# Side-chain swaps in a nanobody against a GntR-type HTH domain

The target was an HTH gntR-type domain-containing protein from Micromonosporaceae.

Target sequence: MPIEPHLDRVLRLIRENIAAGTWPPGHKLPTHRQLAEEYGVGMTTIRQAVLLLRTTGELNGHQGVGVFVPDKG

Starting nanobody, numbered sequentially along the chain: QWQLVESGGGLVQAGGSLRLSCTASGFAVSDEDMGWYRQTAGNEREWVAFILIGGILIYADSVKGRFTISRDNAKNTVYLQMNSLKPEDTAVYYCAAVIYDDDDDDDVYYLYWGQGTPVTVSS

Modelled complex:
């Protein structure tokens, strides 16, 4: 298999947590720094992954609070 | 300070092409994740394409194969080449830059918007 780019791997890992119910609807995600450390990637990669997932509606951002799995999934 | 100015919109027949431009001032287009959105009356702005730091290009499914995002760092400009245009592509097109607050305690990005350039595709 070809080497999976960091961005694609992070997208997959986040989506797996949502699909498996590890992060249920309404769940607040770990911080970007925590995810970067856990997944072994830079902050830019996490920011780009969350940007794309918010763009698709798979995640919600709440100013002053954080990033969440949407309630209406 | 920061400014995004879109241009290139207009009236075009279905099947035609347009190239939109977004010229930035106050920052380098290569330093930010940037993209295009579009909006029809009564609807929320819909994402179209991103050009990410590092040169990664991502497209909405509805425009894949017809639209191409690119940038010219010397002109500090991001482009959206729109080919094979359809009436459903009619919208006001907005350039956007992705920014994070300096107090990055919520990990929530903001979109910094241009003023928009209208595109009408006639049947």
């Amino acid at each position: 298999m070809p080497i999976e780019p960091h961005l694609d791997r992070v997208l997959r890992l986040i989506r797996e947590n949502i699909a498996a119910g590890t992060w249920p609807p309404g769940h607040k995600l770990p911080t970007h720094r925590q995810l970067a450390e856990e997944y072994g990637v830079g902050m830019t990669t996490i920011r780009q992954a969350v940007l794309l997932l918010r763009t698709t509606g798979e995640l919600n951002g709440h100013q002053g609070v954080g990033v969440f799995v949407p309630d209406k999934g | 300070q920061w400014q995004l100015v879109e241009s290139g919109g207009g009236l075009v027949q279905a099947g035609g092409s347009l190239r939109l431009s977004c010229t930035a001032s106050g920052f380098a287009v290569s330093d930010e994740d940037m993209g295009w959105y579009r909006q029809t009356a009564g609807n929320e702005r819909e994402w179209v394409a991103f050009i990410l730091i590092g040169g990664i290009l991502i497209y909405a499914d509805s425009v894949k194969g017809r639209f191409t995002i690119s940038r010219d760092n010397a002109k500090n400009t991001v482009y959206l080449q729109m080919n094979s245009l359809k009436p459903e592509d009619t919208a006001v097109y907005y350039c956007a830059a992705v920014i994070y607050d300096d107090d990055d305690d919520d990990d929530v990005y903001y979109l910094y918007w241009g003023q928009g350039t209208p595109v009408t595709v006639s049947s």

All structures and effects on binding described here were computed, not measured.

## Trial 1: Tyr100Lys

The CDR3 swap Tyr100Lys made predicted binding much weaker than that of the starting design, which remained the template (the best design so far). Tyr100 had lain against target Arg47 and hydrogen-bonded to its backbone. The variant could not be placed reliably, but losing the ring and bringing a positive charge near an arginine were both plausible costs.

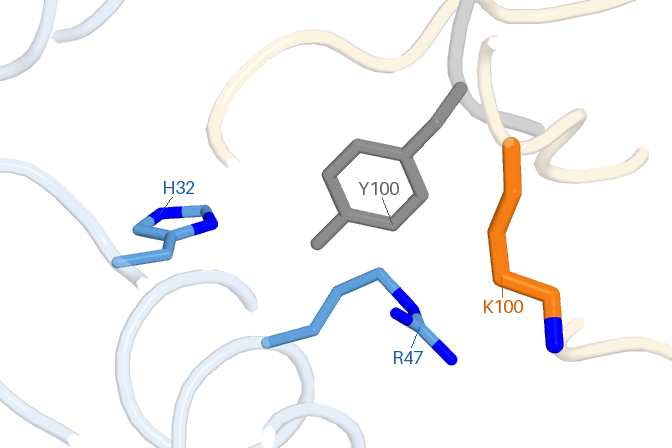
Tyr100Lys, with the old side chain in gray, the new one in orange, and target His32 and Arg47 in blue. Only one of the repeated predictions is pictured each time, with dashes for its possible hydrogen bonds; some don't hold up in repeat predictions, and the text doesn't count them.

## Trial 2: Asp33Lys and Asp107Ser

Asp33Lys in CDR1, combined with Asp107Ser in CDR3, was strongly disfavored by the calculation. Asp33 had hydrogen-bonded to target Gln48 and touched Leu51, while the binder's Asp107 had met target Thr31 and hydrogen-bonded with His32. No dependable model of the new complex emerged, and the effects of the swaps could not be separated.

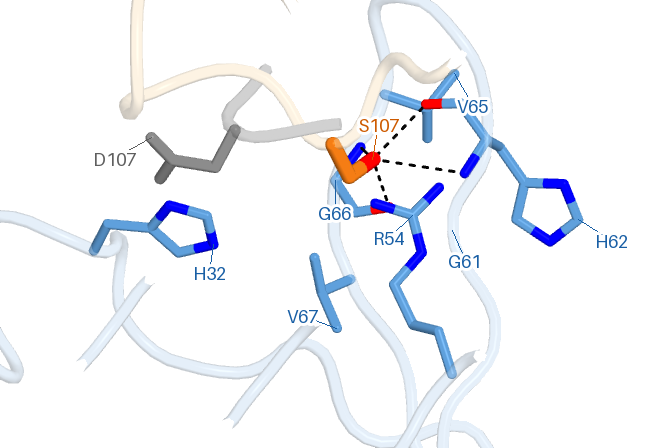
Asp107Ser, shown with target His32, Arg54, His62 and Val67.

## Trial 3: Leu52Ile and Tyr110Leu

With Leu52Ile in CDR2 and Tyr110Leu in CDR3, the modelled interaction got much weaker. Binder Leu52 had rested on target Gln48, and binder Tyr110 had hydrogen-bonded to target Gln63. The new contacts were uncertain. Altered branching at position 52 or loss of the polar aromatic side chain at 110 could have been responsible.

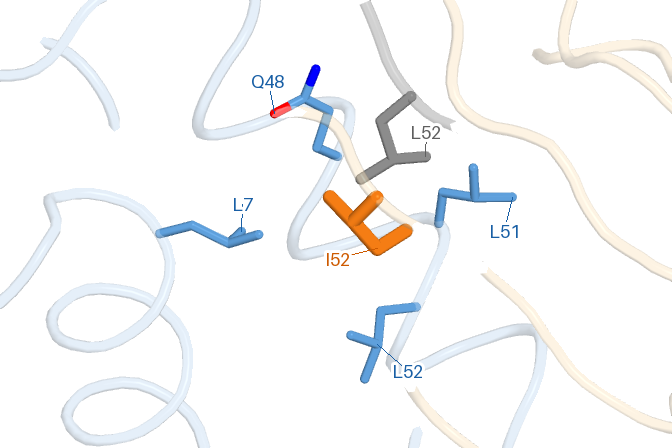
The binder swap Leu52Ile, with target Leu7, Gln48, Leu51 and Leu52.

## Trial 4: Tyr109Leu

The modelled interface deteriorated with Tyr109Leu in CDR3. Like tyrosine, leucine lay against Leu51 and Arg54 on a target helix. Elsewhere, binder Asp102 gained a salt bridge to target Arg47, but binder Asp33 and Phe50 lost their packing on target Leu51 and Leu52, respectively, and binder Asp106 lost its hydrogen bond to target Gly64. The larger ring may have helped to seat the surrounding loops.

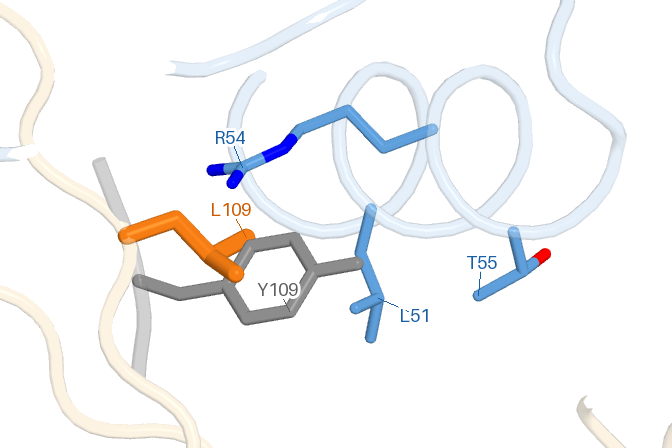
Tyr109Leu beside target Leu51, Arg54 and Thr55.

## Trial 5: Tyr109Arg

The Tyr109Arg variant was expected to be a much weaker binder. Its position on the target was unresolved. Because tyrosine had contacted target Leu51 and Arg54, a flexible cation was probably a poor match for both the hydrophobic neighbor and the positively charged one.

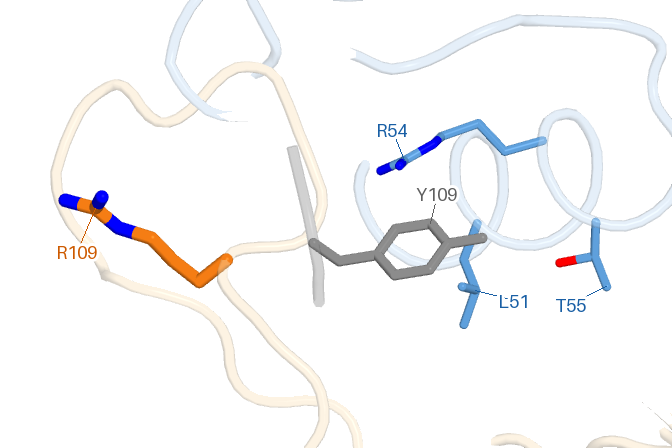
Tyr109Arg beside target Leu51, Arg54 and Thr55.

## Trial 6: Tyr100Gln and Tyr109Val

Pairing Tyr100Gln with Tyr109Val in CDR3 left predicted binding far weaker. The swaps removed the rings that had covered target Arg47, Leu51 and Arg54, and no trustworthy arrangement was found. Smaller side chains presumably could not supply that surface, although the share of each swap was unknown.

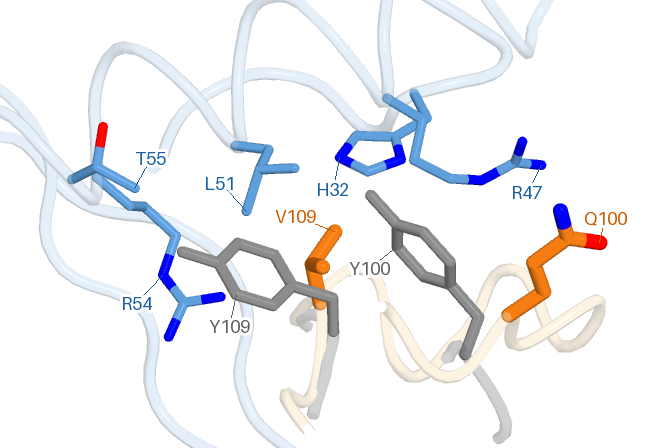
Tyr100Gln and Tyr109Val, with target His32, Arg47, Leu51, Arg54 and Thr55.

## Trial 7: Asp33Asn and Tyr109Ile

The calculation disfavored Asp33Asn in CDR1 together with Tyr109Ile in CDR3. In principle, asparagine could still hydrogen-bond to target Gln48 and isoleucine could still cover target Leu51, but the model was too uncertain to show either. The result was consistent with a preference for tyrosine at 109, without isolating it.

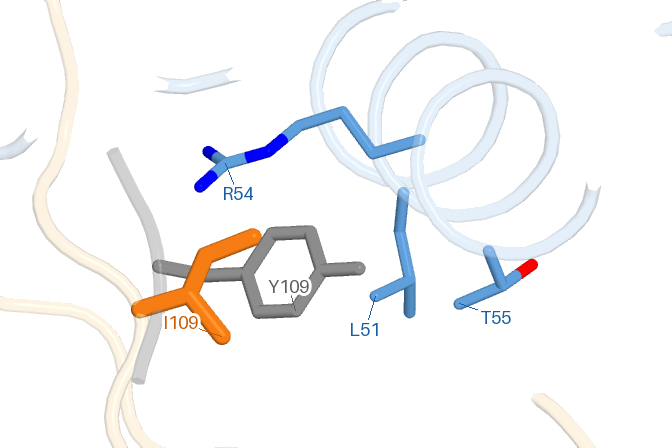
Tyr109Ile, shown with target Leu51, Arg54 and Thr55.

## Trial 8: Asp33Tyr and Val108Glu

Asp33Tyr in CDR1 and Val108Glu in CDR3 greatly weakened the modelled interaction. The first put a bulky ring in place of the small polar partner of target Gln48. The second introduced a long acid where valine had touched target Gly61, Gln63 and Gly66. Without a reliable structure, neither could be singled out.

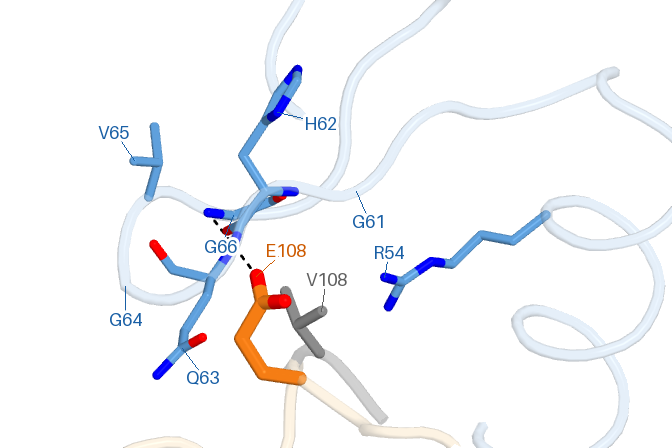
Val108Glu, with target Arg54 and the stretch from Gly61 to Gly66.

## Trial 9: Asp106Asn and Asp107Ser

Predicted binding was essentially unchanged by the CDR3 swaps Asp106Asn and Asp107Ser, and the template was kept. Asp106 had contacted target Gly64 and Val65 and hydrogen-bonded to the Gly64 backbone, whereas asparagine only grazed Gly64. Ser107 stayed against target His32 without the former hydrogen bonds. These bonds may have contributed little, or a new salt bridge from binder Asp102 to target Arg47 may have offset their loss. Tolerance of Ser107 here also cast suspicion on Asp33Lys in trial 2.

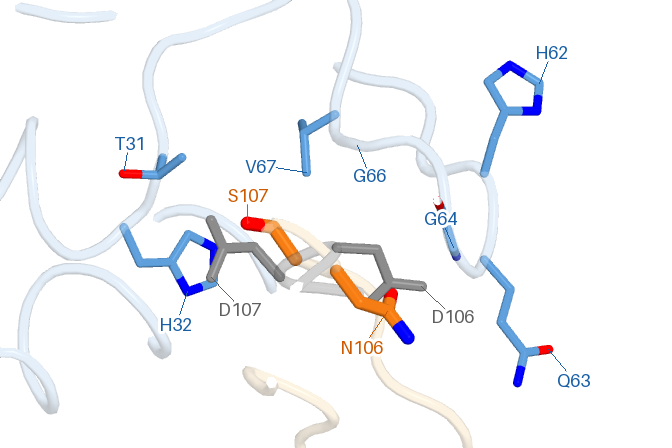
Asp106Asn and Asp107Ser, with target Thr31, His32, Gln63 and Gly64.

## Trial 10: Asp107Leu and Val108Tyr

Asp107Leu with Val108Tyr, both in CDR3, was neither favored nor disfavored by the calculation, and the pair was not carried forward. Leu107 traded hydrogen bonds for nonpolar contact with target His32, Ile46, Val50 and Val67, while binder Tyr108 leaned on target Gln63. This stretch of CDR3 appeared to accept quite different chemistry, although the added hydrophobic surface brought no net gain.

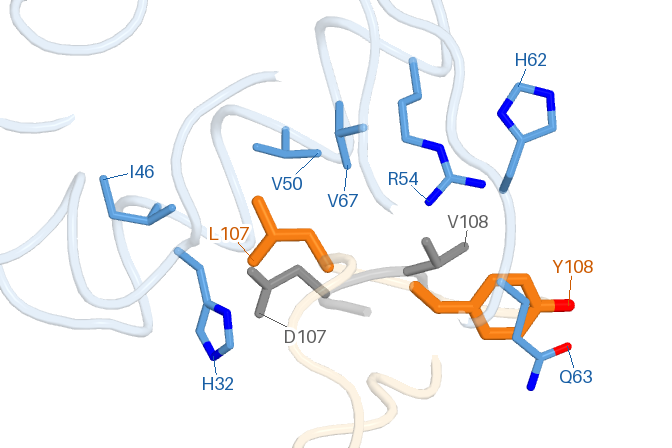
Asp107Leu and Val108Tyr, with target His32, Ile46, Val50, Gln63 and Val67.

## Trial 11: Asp106Glu

Lengthening a CDR3 acid through Asp106Glu made predicted binding weaker. Glutamate formed a salt bridge with target Lys28 and lay along Gly64, Val65 and Gly66. However, the hydrogen bond to the target Gly64 backbone disappeared, as did those between binder Asp107 and target His32. Similar losses had been tolerated in trial 9, so the contacts did not fully explain the result.

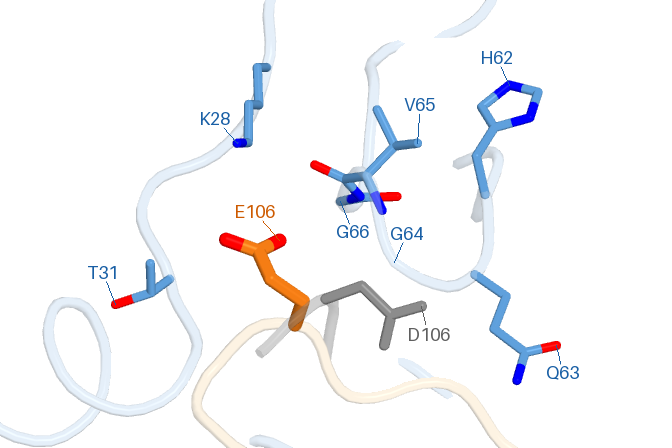
Asp106Glu, shown with target Lys28, Gly64, Val65 and Gly66.

## Trial 12: Leu52Phe

The modelled interface improved with Leu52Phe in CDR2, and this variant became the template. Whereas leucine had contacted only target Gln48, phenylalanine also reached target Leu7 and Leu51. Binder Trp47 gained contact with target Leu52, and binder Ile56 with target Leu7. The broader ring probably covered this leucine-rich helical surface more fully, outweighing some lost hydrogen bonding by binder Asp106 and Asp107.

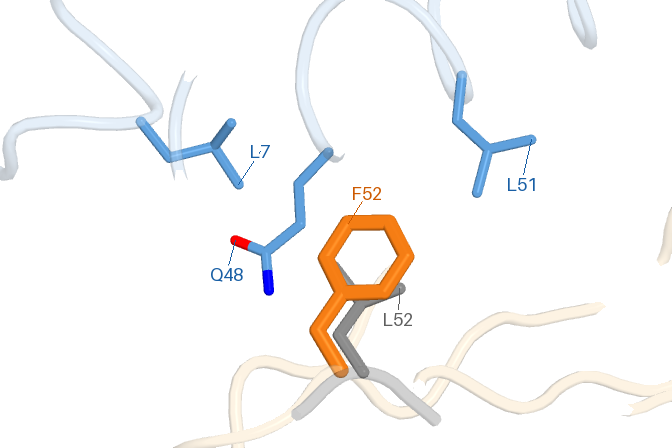
The binder swap Leu52Phe, with target Leu7, Gln48 and Leu51.

## Trial 13: Ile53Leu and Val108Asp

Adding Ile53Leu in CDR2 and Val108Asp in CDR3 made predicted binding stronger, and both joined Phe52 in the template. Binder residue 53 only brushed target Gln48 before and after the swap. Asp108 kept valine's contact with target Gln63 and added a hydrogen bond to the Gly64 backbone. A short carboxylate suits the exposed backbone amides of a loop, which offered a plausible explanation, but neither swap was tested alone.

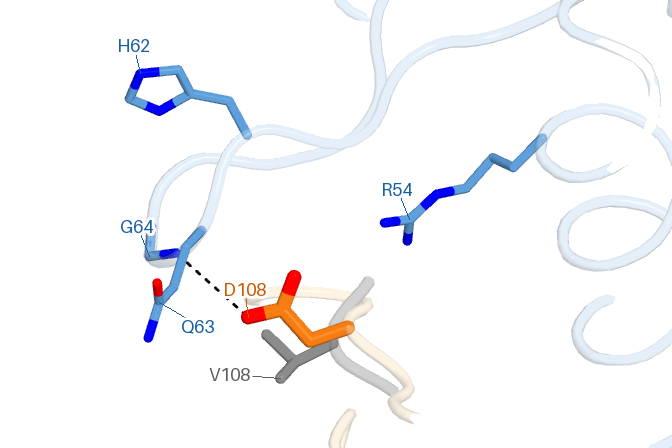
Val108Asp, with target Arg54, His62, Gln63 and Gly64.

## Trial 14: Tyr100Phe

On the updated template, Tyr100Phe in CDR3 was strongly disfavored by the calculation. Tyrosine had contacted target Arg47 and Leu51, but phenylalanine retained only Arg47. Binder Phe50 also lost contact with target Leu52 and Thr55. The hydroxyl made no evident hydrogen bond to the target in this template, so its role may have been indirect, perhaps in orienting the ring or the loop.

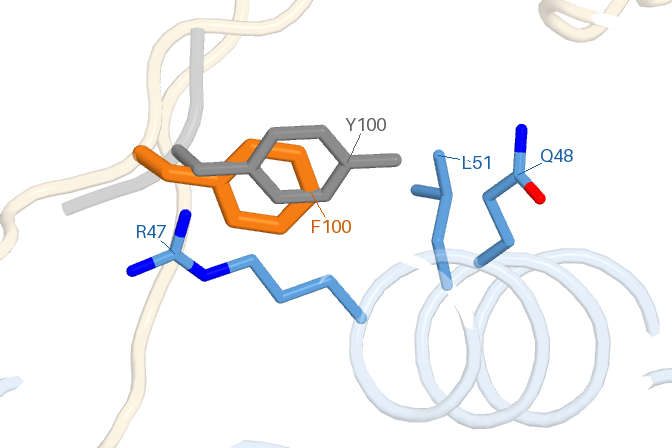
Tyr100Phe beside target Arg47, Gln48 and Leu51.

## Trial 15: Ile56Leu and Tyr100Phe

A variant carrying Ile56Leu in CDR2 and Tyr100Phe in CDR3 was expected to be a far weaker binder. Ile56 had sat against target Leu7, whereas leucine only skimmed target Leu7 and Leu52. Phe100 again lacked the contact with target Leu51, and binder Trp47 and Phe50 came away from target Leu52. Tyr100Phe had been very costly alone, so this trial left the effect of Ile56Leu open.

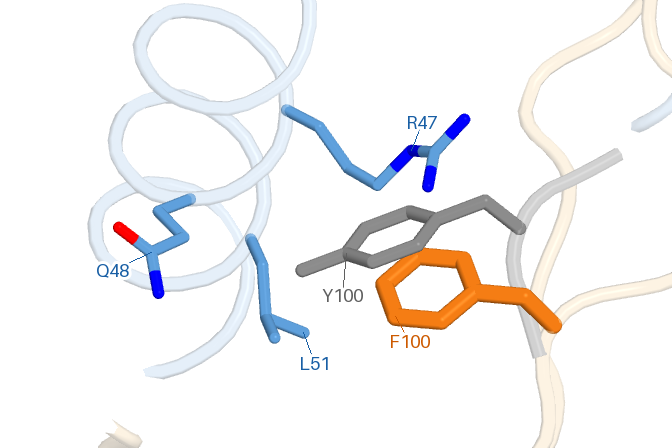
Tyr100Phe, shown with target Arg47, Gln48 and Leu51.

## Trial 16: Tyr100Phe and Tyr109Gly

When Tyr100Phe was combined with Tyr109Gly in CDR3, the modelled interaction got much weaker. No credible placement of the binder was obtained. Beyond the cost already seen for Phe100, glycine removed the side chain that had met target Leu51 and Arg54, and may have loosened the loop.

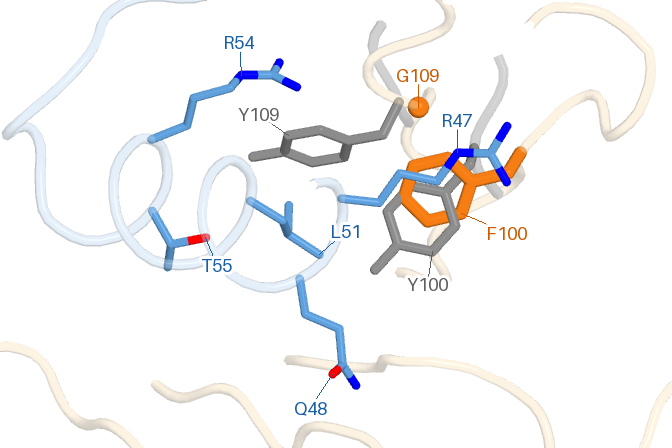
Tyr100Phe and Tyr109Gly, with target Arg47, Gln48, Leu51, Arg54 and Thr55.

## Trial 17: Ile56Leu

With Ile56Leu alone in CDR2, the modelled interface deteriorated sharply. Packing against target Leu7 again gave way to glancing contact with target Leu7 and Leu52. Binder Trp47 and Phe50 lost their hold on target Leu52, although binder Phe52 gained contact with it. Since the two side chains are isomers, the β-branched shape of isoleucine probably mattered more than hydrophobicity alone.

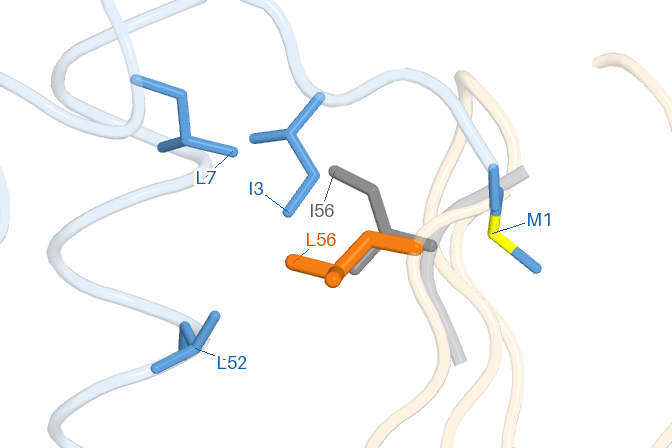
Ile56Leu, with the old binder superimposed on the new pose, near target Met1, Ile3, Leu7 and Leu52.

## Trial 18: Ile56Leu and Tyr109Gly

Ile56Leu in CDR2 plus Tyr109Gly in CDR3 gave much weaker predicted binding. Leu56 made only marginal contact with target Leu7 and Leu52, while binder Gly109 lost target Leu51 and scarcely reached Arg54. The binder shifted, and its Asp33 no longer hydrogen-bonded to target Gln48. Ile56Leu alone had caused a large loss, so any added cost of glycine was unclear.

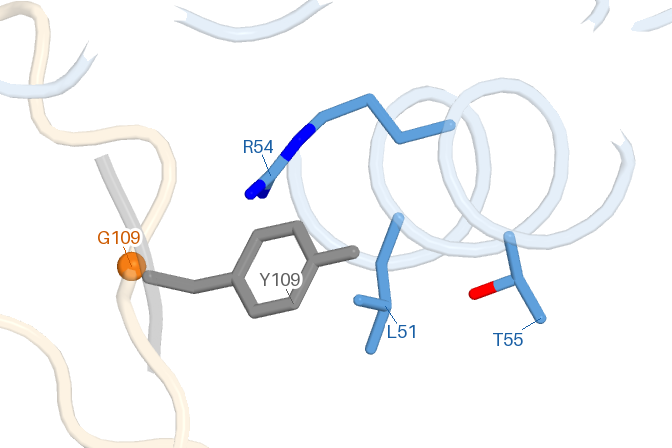
Tyr109Gly beside target Leu51, Arg54 and Thr55.

## Final design: Leu52Phe, Ile53Leu and Val108Asp

The best design was the template established in trial 13. Its predicted binding was much stronger than that of the starting nanobody, and its interface was modelled with moderate confidence.

Final sequence: QWQLVESGGGLVQAGGSLRLSCTASGFAVSDEDMGWYRQTAGNEREWVAFIFLGGILIYADSVKGRFTISRDNAKNTVYLQMNSLKPEDTAVYYCAAVIYDDDDDDDDYYLYWGQGTPVTVSS

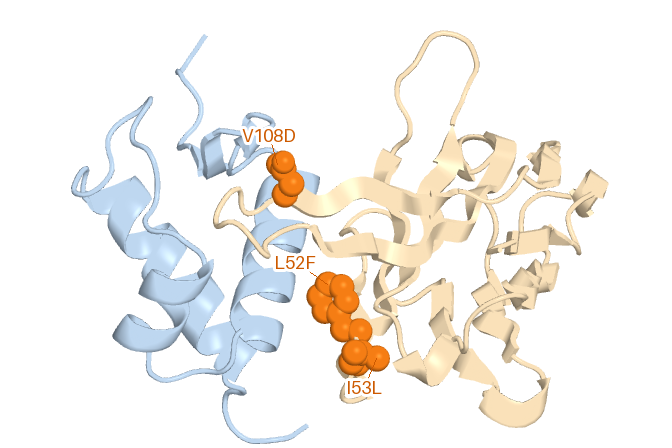
The whole final complex, with the target in pale blue, the binder in pale orange and the side chains changed by Leu52Phe, Ile53Leu and Val108Asp as orange spheres.

## What the target wants from a binder

The predictions favored closely fitted hydrophobic coverage of target Leu7, Leu51 and Leu52. The binder supplied this through framework Trp47, CDR2 residues Phe50, Phe52, Ile56 and Ile58, and CDR3 Val98. Single swaps supported phenylalanine over leucine at binder position 52 and isoleucine over leucine at 56. Tyrosine was preferred at binder positions 100 and 109, where the rings met target Leu51 and, respectively, Arg47 and Arg54.

Around this core, the favored design used short acidic side chains. Binder Asp33 hydrogen-bonded to target Gln48, and binder Asp108 to the backbone of target Gly64, although Asp108 was favored only in combination with Leu53. Binder Asp102 and Asp105 formed salt bridges with target Arg47 and Arg33, but were never varied. Binder positions 106 to 108 were the most tolerant of those tested.

The calculations argued against positive charge at binder positions 100 and 109, and against the seemingly mild swaps Tyr100Phe, Ile56Leu, Tyr109Leu and Asp106Glu. Every replacement of binder Asp33 was also disfavored, though always alongside another swap, so keeping that aspartate was the cautious choice.